# Side-chain changes in a minibinder against the cellobiose-specific PTS IIB component

This site asks a binder to cover greasy side chains while also accommodating polar groups that would otherwise face water. Methionines, a valine and a phenylalanine share the surface with serines, exposed backbone and charged residues. The target is the cellobiose-specific IIB component of a Bacillaceae phosphotransferase system (PTS), and the binder is an 80-residue minibinder that meets it with helices 2 and 3.

Target sequence: MKRILLACSAGMSTSMVVSKMKKAAETLGEEYYIYAIPEGAIEEELQAHHDEVVVIMLGPQVRFARRATEKRAAPYGIPVDVMDVRLYGTADGEKLLQKALQLAKQRQ

Starting binder: MRRRRRRRLRRRLFRRFLRVYRRLLRLIRRSRSDSSHEPGLFAFHDFLAVLRQFLSGSMSLERVAGFLEYYEEWLRIFEN

This is the structural model for those sequences.
């Protein structure tokens, strides 16, 4: 199963974003494992699941980690982006999912 | 980083936290008088968790600054 990896500082906002993205994925009829981990856990997660991870979406509160995350993901060809503050703040799961899938397609 | 510069940075970050705290609290008070669903409550709870980590010293100042930049940008978007 393809994985959409969110990396944030975990919290109520992140849980809401995951829930809304899952709902949007159901509407598209596509199966994705959408989940969030702490930003510091990315390296271990990629070691275990890089075959399945198709995109990494960083929460805006951990945007400082973008370059390091790109370096860690580069050997696996996994794209990395920072979620837009407005979309994250409103938990716009549909647009966030669309951006995640767009990035995943670009890295084929 | 030298100890003196680190203490000045920490004090500046604390003042920014206080300003964000007051702005978030005002936003939440306004939304409680309205029946609409407001994301401000989630932002406030998440912010309090970050503030506790900052005060306890369990979070690097780089991460603290990153969180503050996020909340300041969030407020610029949603405060009005």
């Amino acid at each position: 199963m393809k994985r959409i990896l969110l990396a944030c500082s975990a919290g109520m906002s992140t849980s809401m974003v995951v829930s809304k993205m899952k709902k949007a994925a159901e509407t598209l009829g596509e199966e994705y494992y959408i989940y969030a981990i702490p930003e510091g856990a990315i390296e271990e997660e990629l070691q275990a699941h890089h075959d399945e991870v198709v995109v990494i979406m960083l929460g805006p509160q951990v945007r400082f980690a973008r370059r390091a995350t790109e370096k860690r993901a580069a050997p696996y060809g996994i794209p990395v982006d920072v979620m837009d503050v407005r979309l994250y703040g409103t938990a716009d799961g549909e647009k966030l999912l669309q951006k995640a899938l767009q990035l995943a397609k670009q890295r084929q | 980083m030298r100890r003196r510069r680190r203490r000045r940075l920490r004090r500046r970050l604390f003042r920014r936290f206080l300003r964000v705290y007051r702005r978030l609290l005002r936003l939440i008070r306004r939304s409680r008088s309205d029946s609409s669903h407001e994301p401000g409550l989630f932002a406030f709870h998440d912010f309090l968790a970050v503030l506790r980590q900052f005060l306890s010293g369990s979070m690097s100042l780089e991460r603290v600054a990153g969180f503050l930049e996020y909340y300041e940008e969030w407020l610029r978007i949603f405060e009005n």

All structures and binding effects here are computed, and none has been tested experimentally. Each round alters the baseline, the best design so far, and every substitution is in the binder.

## Round 1: Y70R

Tyr70, on helix 3, lies against the target's Pro60, Gln61, Val85 and Tyr88. With arginine in its place, predicted affinity falls sharply, and the model cannot place the binder reliably. A broad aromatic ring probably suits this largely nonpolar patch better than a flexible, charged chain.

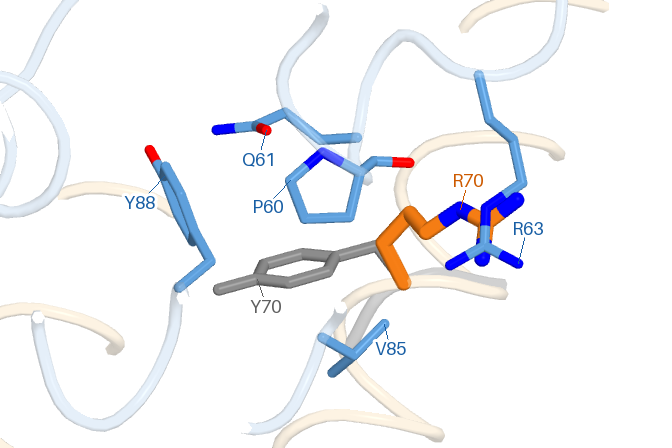
Y70R laid onto the earlier pose near target Pro60, Gln61, Val85 and Tyr88, with the old side chain gray, the new one orange and target residues blue. In every panel, a dashed line is a polar contact in that particular model; the text follows the consensus of the predictions, so the two can differ.

## Round 2: F42L and R63Y

Phe42, on helix 2, touches target Met12 and Met16. The binder's Arg63, on helix 3, forms a salt bridge with target Glu39 and rests on Phe64. Predicted binding is essentially unchanged, so the baseline stays.

Leu42 keeps both methionine contacts. Tyr63 hydrogen-bonds to Glu39 and touches Val62 and Phe64, while the binder's Glu62 also reaches Phe64. These contacts may offset the lost salt bridge.

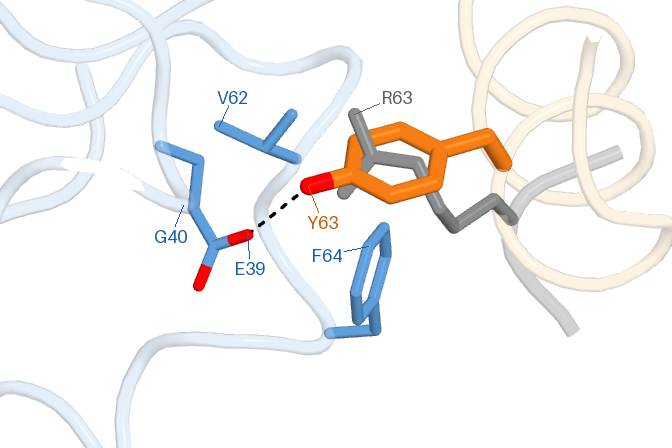
R63Y beside target Glu39, Val62 and Phe64.

## Round 3: F78N

Near the end of helix 3, Phe78 covers target Arg86, Gly89 and Thr90. The asparagine variant comes out behind in the prediction, with no dependable pose. Glycine leaves a flat spot on a helix where a ring can lie close, and a small amide presumably covers it poorly.

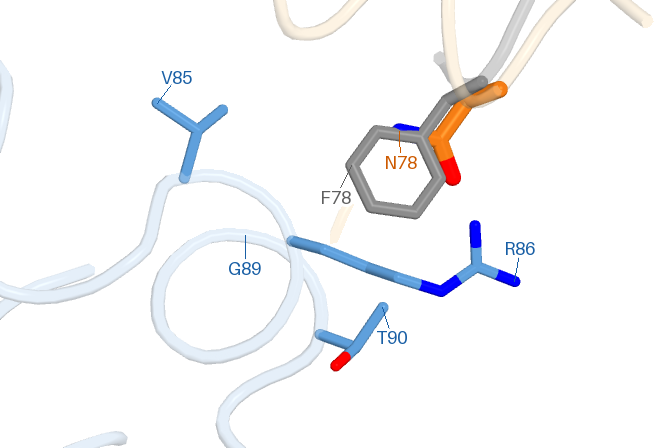
F78N near target Arg86, Gly89 and Thr90.

## Round 4: A43G and R63N

Ala43, on helix 2, only grazes target Ser13, while the binder's Arg63 engages Glu39 and Phe64. The modelled interaction gets weaker.

Asn63 keeps Phe64 but loses the salt bridge, and Gly43 has no consistent contact. The binder shifts, pulling Phe42 and His45 off target Met12 and Asp46 off Gly11. Glycine may loosen the helix, or the missing charge may matter; the pair leaves this unresolved.

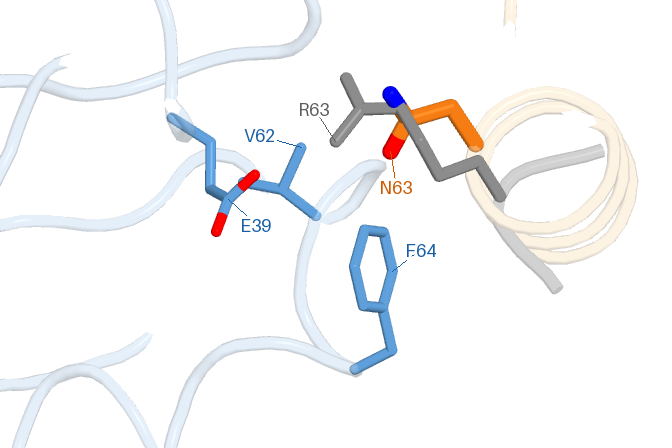
R63N near target Glu39, Val62 and Phe64.

## Round 5: D46I

Asp46, on helix 2, sits against target Gly11 and hydrogen-bonds to the backbone of Met12 and Ser13, as well as the Ser13 side chain. Isoleucine sends predicted affinity far down and leaves the pose uncertain. Backbone NH groups at the start of a helix make a natural cradle for an anion, and a hydrocarbon would likely block water from them without supplying a partner.

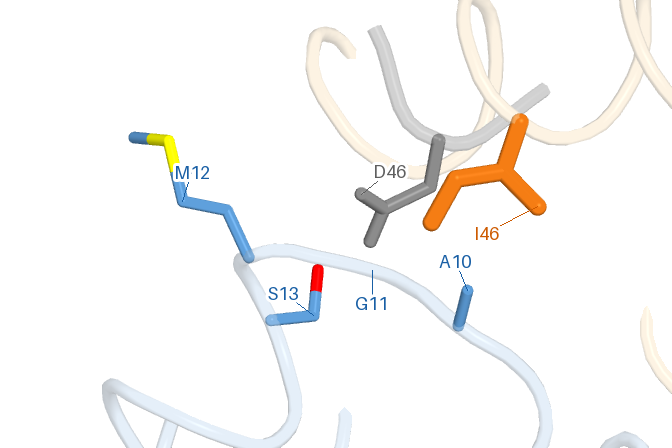
D46I at target Gly11, Met12 and Ser13.

## Round 6: F42N

This substitution puts a small polar residue in place of the ring touching target Met12 and Met16. Predicted binding stays about level, and the baseline is kept. Asn42 touches Met12 and Ser13 but gives up Met16, suggesting that the ring contributes little overall.

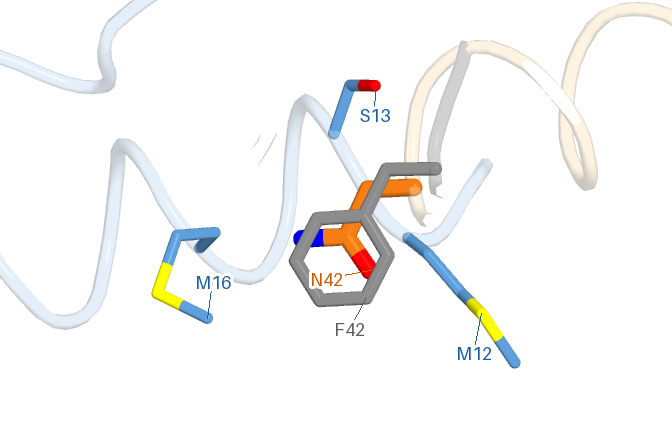
F42N beside target Met12, Ser13 and Met16.

## Round 7: D46L and R63L

Leucines replace both Asp46, the hydrogen-bond partner of target Met12 and Ser13, and the binder's Arg63, which pairs with Glu39. Predicted binding is greatly reduced, and no reliable complex emerges. Given round 5, losing the aspartate could suffice to explain this, so little can be concluded about Leu63.

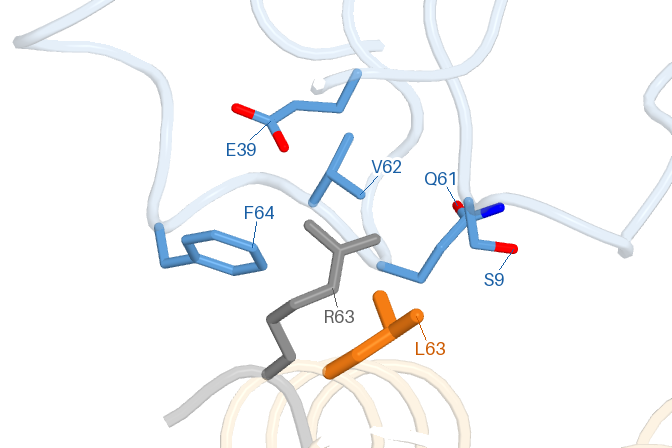
R63L near target Glu39, Gln61 and Phe64.

## Round 8: G40F

Gly40, on helix 2, makes no consistent contact with the target. With phenylalanine, predicted affinity rises, and G40F joins the baseline.

The ring itself only brushes target Gly89. Elsewhere, the binder's Pro39 gains target Thr90, Trp74 gains Val85, and the Ala43 backbone hydrogen-bonds to Ser13. The binder's Arg63 leaves Phe64, and Glu73 leaves Val85. The benefit may be indirect, with a less flexible residue steadying the helix or adjusting how it sits.

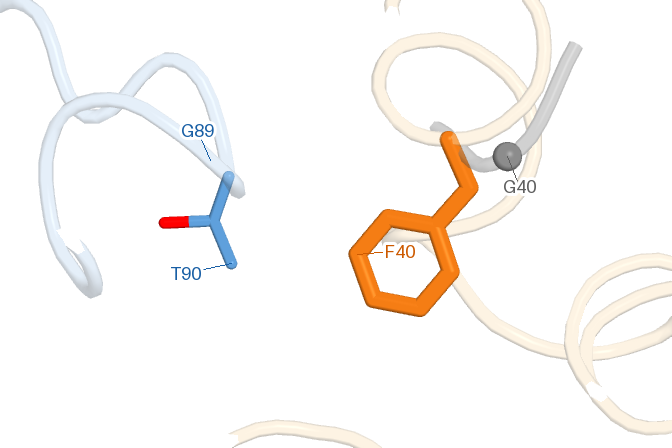
G40F near target Gly89 and Thr90.

## Round 9: D46I

The same substitution as in round 5 now meets the Phe40 baseline, where Asp46 still bonds to target Met12 and Ser13. The modelled interaction becomes far weaker, with no trustworthy pose. The contacts gained in round 8 apparently cannot make up for those hydrogen bonds.

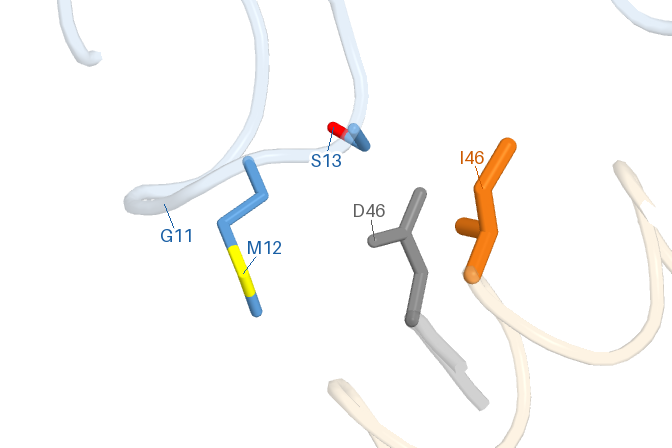
D46I near target Gly11, Met12 and Ser13.

## Round 10: D46N

Asparagine keeps nearly the shape of Asp46 against target Gly11, Met12 and Ser13, but drops the charge. It comes out far behind in the prediction, and the binder's placement is again uncertain. The amide trades an accepting oxygen for a donating NH2, so the likely requirement is the carboxylate itself, beyond size or general polarity.

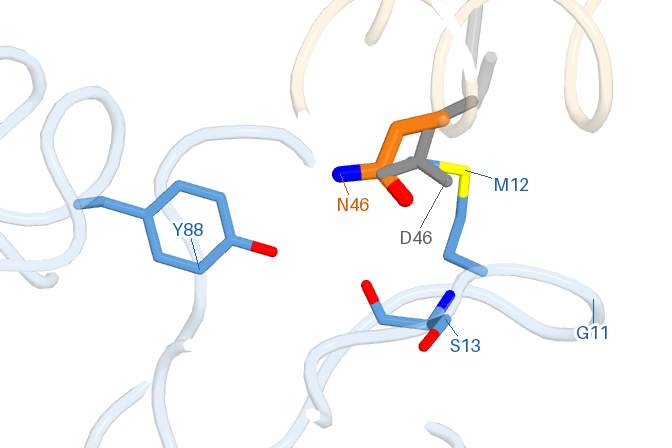
D46N beside target Gly11, Met12 and Ser13.

## Round 11: Y70E

In this baseline Tyr70 rests on target Pro60, Gln61 and Val85. Glutamate causes a steep fall in predicted affinity, and the model settles on no clear pose. Since both charges fare badly here, the probable cause is the loss of a ring covering nonpolar surface.

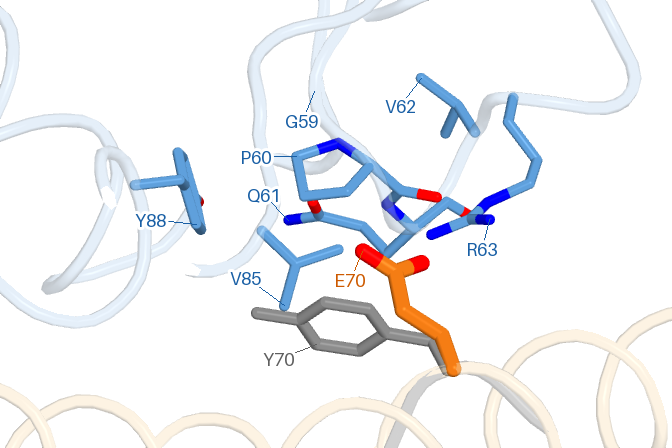
Y70E laid onto the earlier pose near target Pro60, Gln61, Val85 and Tyr88.

## Round 12: F78Q

Glutamine, a longer amide than asparagine, replaces the ring over target Arg86, Gly89 and Thr90. Predicted binding is much reduced.

Gln78 only skims Gly89 and Thr90. The binder's Arg63 regains Phe64, Glu73 regains Val85, and Trp74 reaches Gly89, without rescuing the design. Both amides point toward a need for broad hydrophobic coverage at 78.

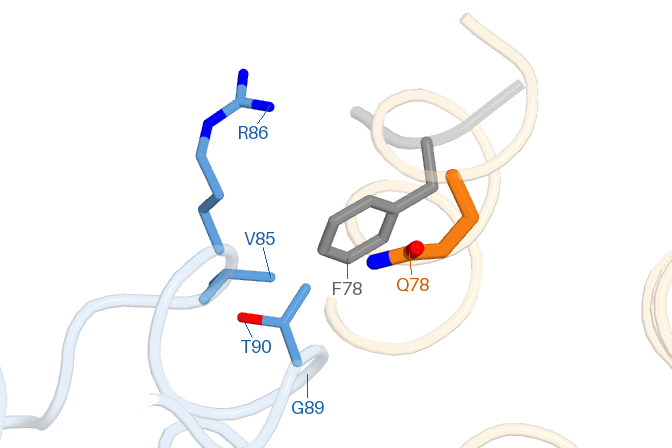
F78Q near target Arg86, Gly89 and Thr90.

## Round 13: P39Q and E73D

The binder's Pro39, early in helix 2, touches target Met16 and Thr90. Glu73, on helix 3, forms a salt bridge with the target's Arg63. Predicted affinity falls.

Asp73 keeps that bridge, Gln39 touches Thr90 and hydrogen-bonds to its backbone, and the binder's Arg63 regains Phe64. However, Gln39 and Glu38 both leave Met16, Ala43 loses its bond to Ser13, and Phe78 leaves Arg86. Proline may help position this stretch, though E73D could share the blame.

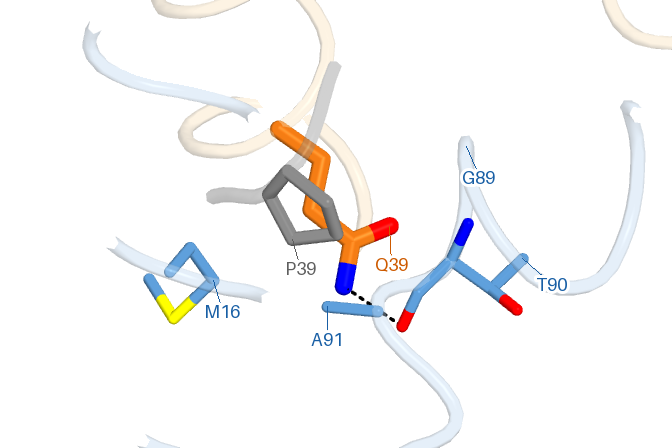
P39Q near target Met16, Thr90 and Ala91.

## Round 14: G66H

Gly66, on helix 3, has no lasting contact with the target. Histidine comes out ahead in the prediction, and G66H is carried forward. Its ring lies against target Phe64, plausibly adding aromatic contact where there was no side chain, while replacing glycine may also stabilize the helix.

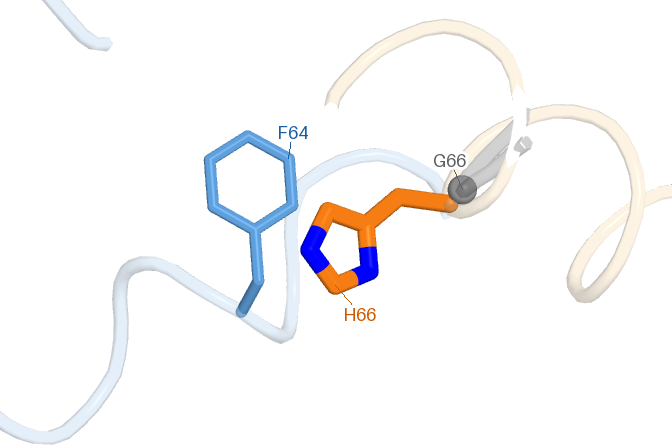
G66H beside target Phe64.

## Round 15: F42A and W74F

Phe42 touches target Met12 and Met16, and Trp74, on helix 3, touches Val85. With both made smaller, the modelled interaction gets stronger, and both substitutions enter the baseline.

Ala42 keeps only Met12, while Phe74 lies on Gly89. Less bulk may let the helices sit more comfortably. Position 42 has already tolerated smaller residues, but neither substitution can be credited individually.

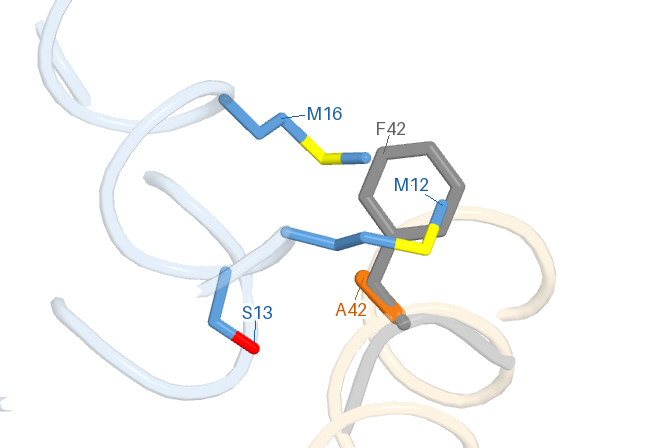
F42A near target Met12, Ser13 and Met16.

## Round 16: P39M and E73D

The binder's Pro39 rests on target Met16 and Thr90, while Glu73 pairs with target Arg63 and now touches Val85 again. Predicted binding is reduced.

Met39 spreads across Ser13, Met16, Gly89, Thr90 and Ala91. The shorter Asp73 keeps the salt bridge but loses Val85. That loss, or the loss of proline's rigidity, may outweigh methionine's wider reach.

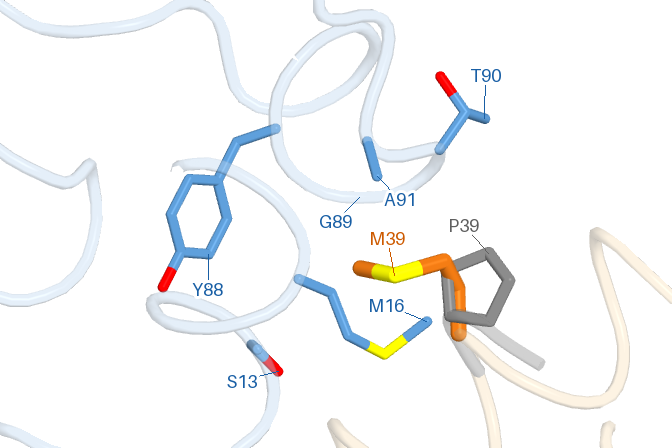
P39M among target Ser13, Met16, Gly89, Thr90 and Ala91.

## Round 17: P39M and R63Y

Methionine again replaces the proline on target Met16 and Thr90, this time with tyrosine replacing the arginine that pairs with target Glu39. Predicted affinity drops a long way.

Met39 makes the same contacts as in round 16. Tyr63 touches Phe64 but lacks the hydrogen bond to Glu39 seen in round 2. Leaving that glutamate unpartnered may add to any cost of removing proline.

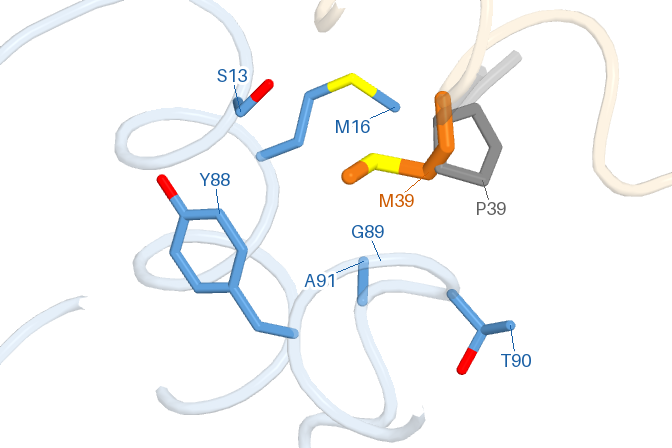
P39M near target Met16, Gly89, Thr90 and Ala91.

## Round 18: E38L and P39M

The binder's Glu38, on helix 2, touches target Met16, and neighbouring Pro39 touches Met16 and Thr90. The pair finishes far behind in the prediction.

Leu38 scarcely reaches Met16, while Met39 contacts Met16, Gly89, Thr90 and Ala91. These contacts do not explain so large a drop, although every variant lacking Pro39 has lost ground.

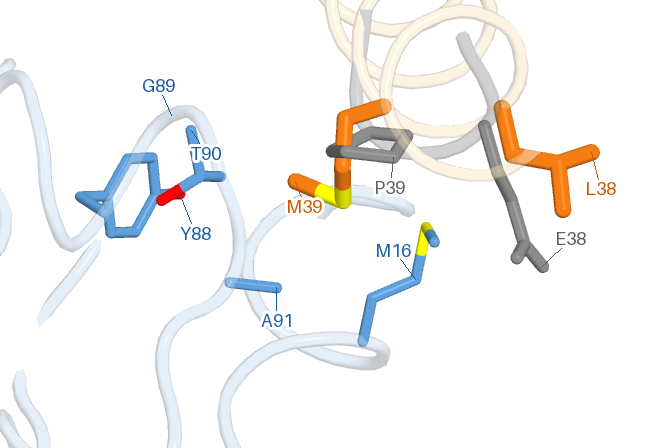
E38L and P39M near target Met16, Gly89, Thr90 and Ala91.

## Round 19: E38L

Here leucine replaces Glu38, which lies against target Met16, with no other change. Predicted binding is about the same, and the baseline stands.

Leu38 makes only glancing contact with Met16, and Pro39 picks up target Ala91. Because E38L alone is tolerated, the drop in round 18 probably comes from P39M, by itself or in combination with it.

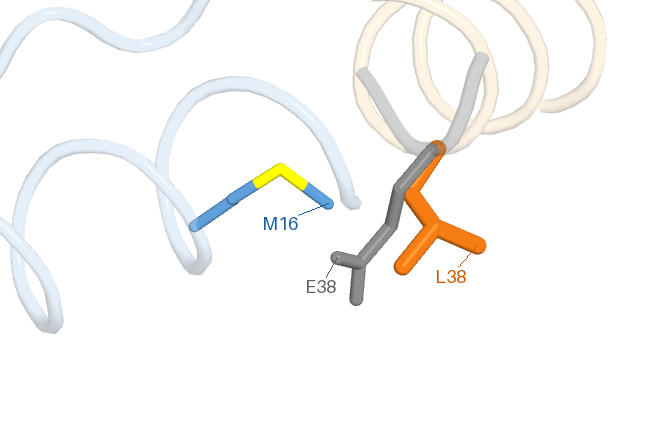
E38L beside target Met16.

## What this target wants from a binder

The best design is the baseline from round 15, carrying G40F, F42A, G66H and W74F. Its predicted binding is far better than the starting design's, and its interface is modelled with confidence.

Final binder: MRRRRRRRLRRRLFRRFLRVYRRLLRLIRRSRSDSSHEPFLAAFHDFLAVLRQFLSGSMSLERVAHFLEYYEEFLRIFEN

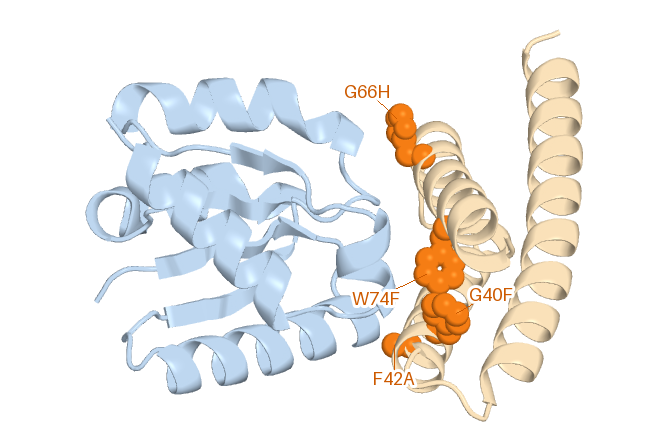
The final complex, with the target pale blue, the binder pale orange and side chains that differ from the start as orange spheres.

The predictions favor a carboxylate anchor combined with aromatic coverage. Asp46 supplies the anchor at the target's Gly11–Ser13 segment, where neither hydrocarbons nor asparagine can stand in. Tyr70 covers target Pro60, Gln61, Val85 and Tyr88, and Phe78 covers Arg86, Gly89 and Thr90. Charged replacements at 70 and amides at 78 are best avoided.

Around this core, the models favor phenylalanine at 40 and histidine at 66, facing target Phe64, over the original glycines. Ala42 and Phe74 are favored as a pair, with position 42 tolerating varied side chains and position 38 accepting leucine.

Keeping the binder's Pro39 is the safer choice, as is keeping Arg63 opposite target Glu39 and Glu73 opposite target Arg63, though none was changed alone. His45, Phe67 and Ile77 also line the interface, but their preferences are untested. Extra contact is an unreliable guide here: methionine at 39 touches more of the target, yet every design carrying it has weaker predicted binding than its baseline.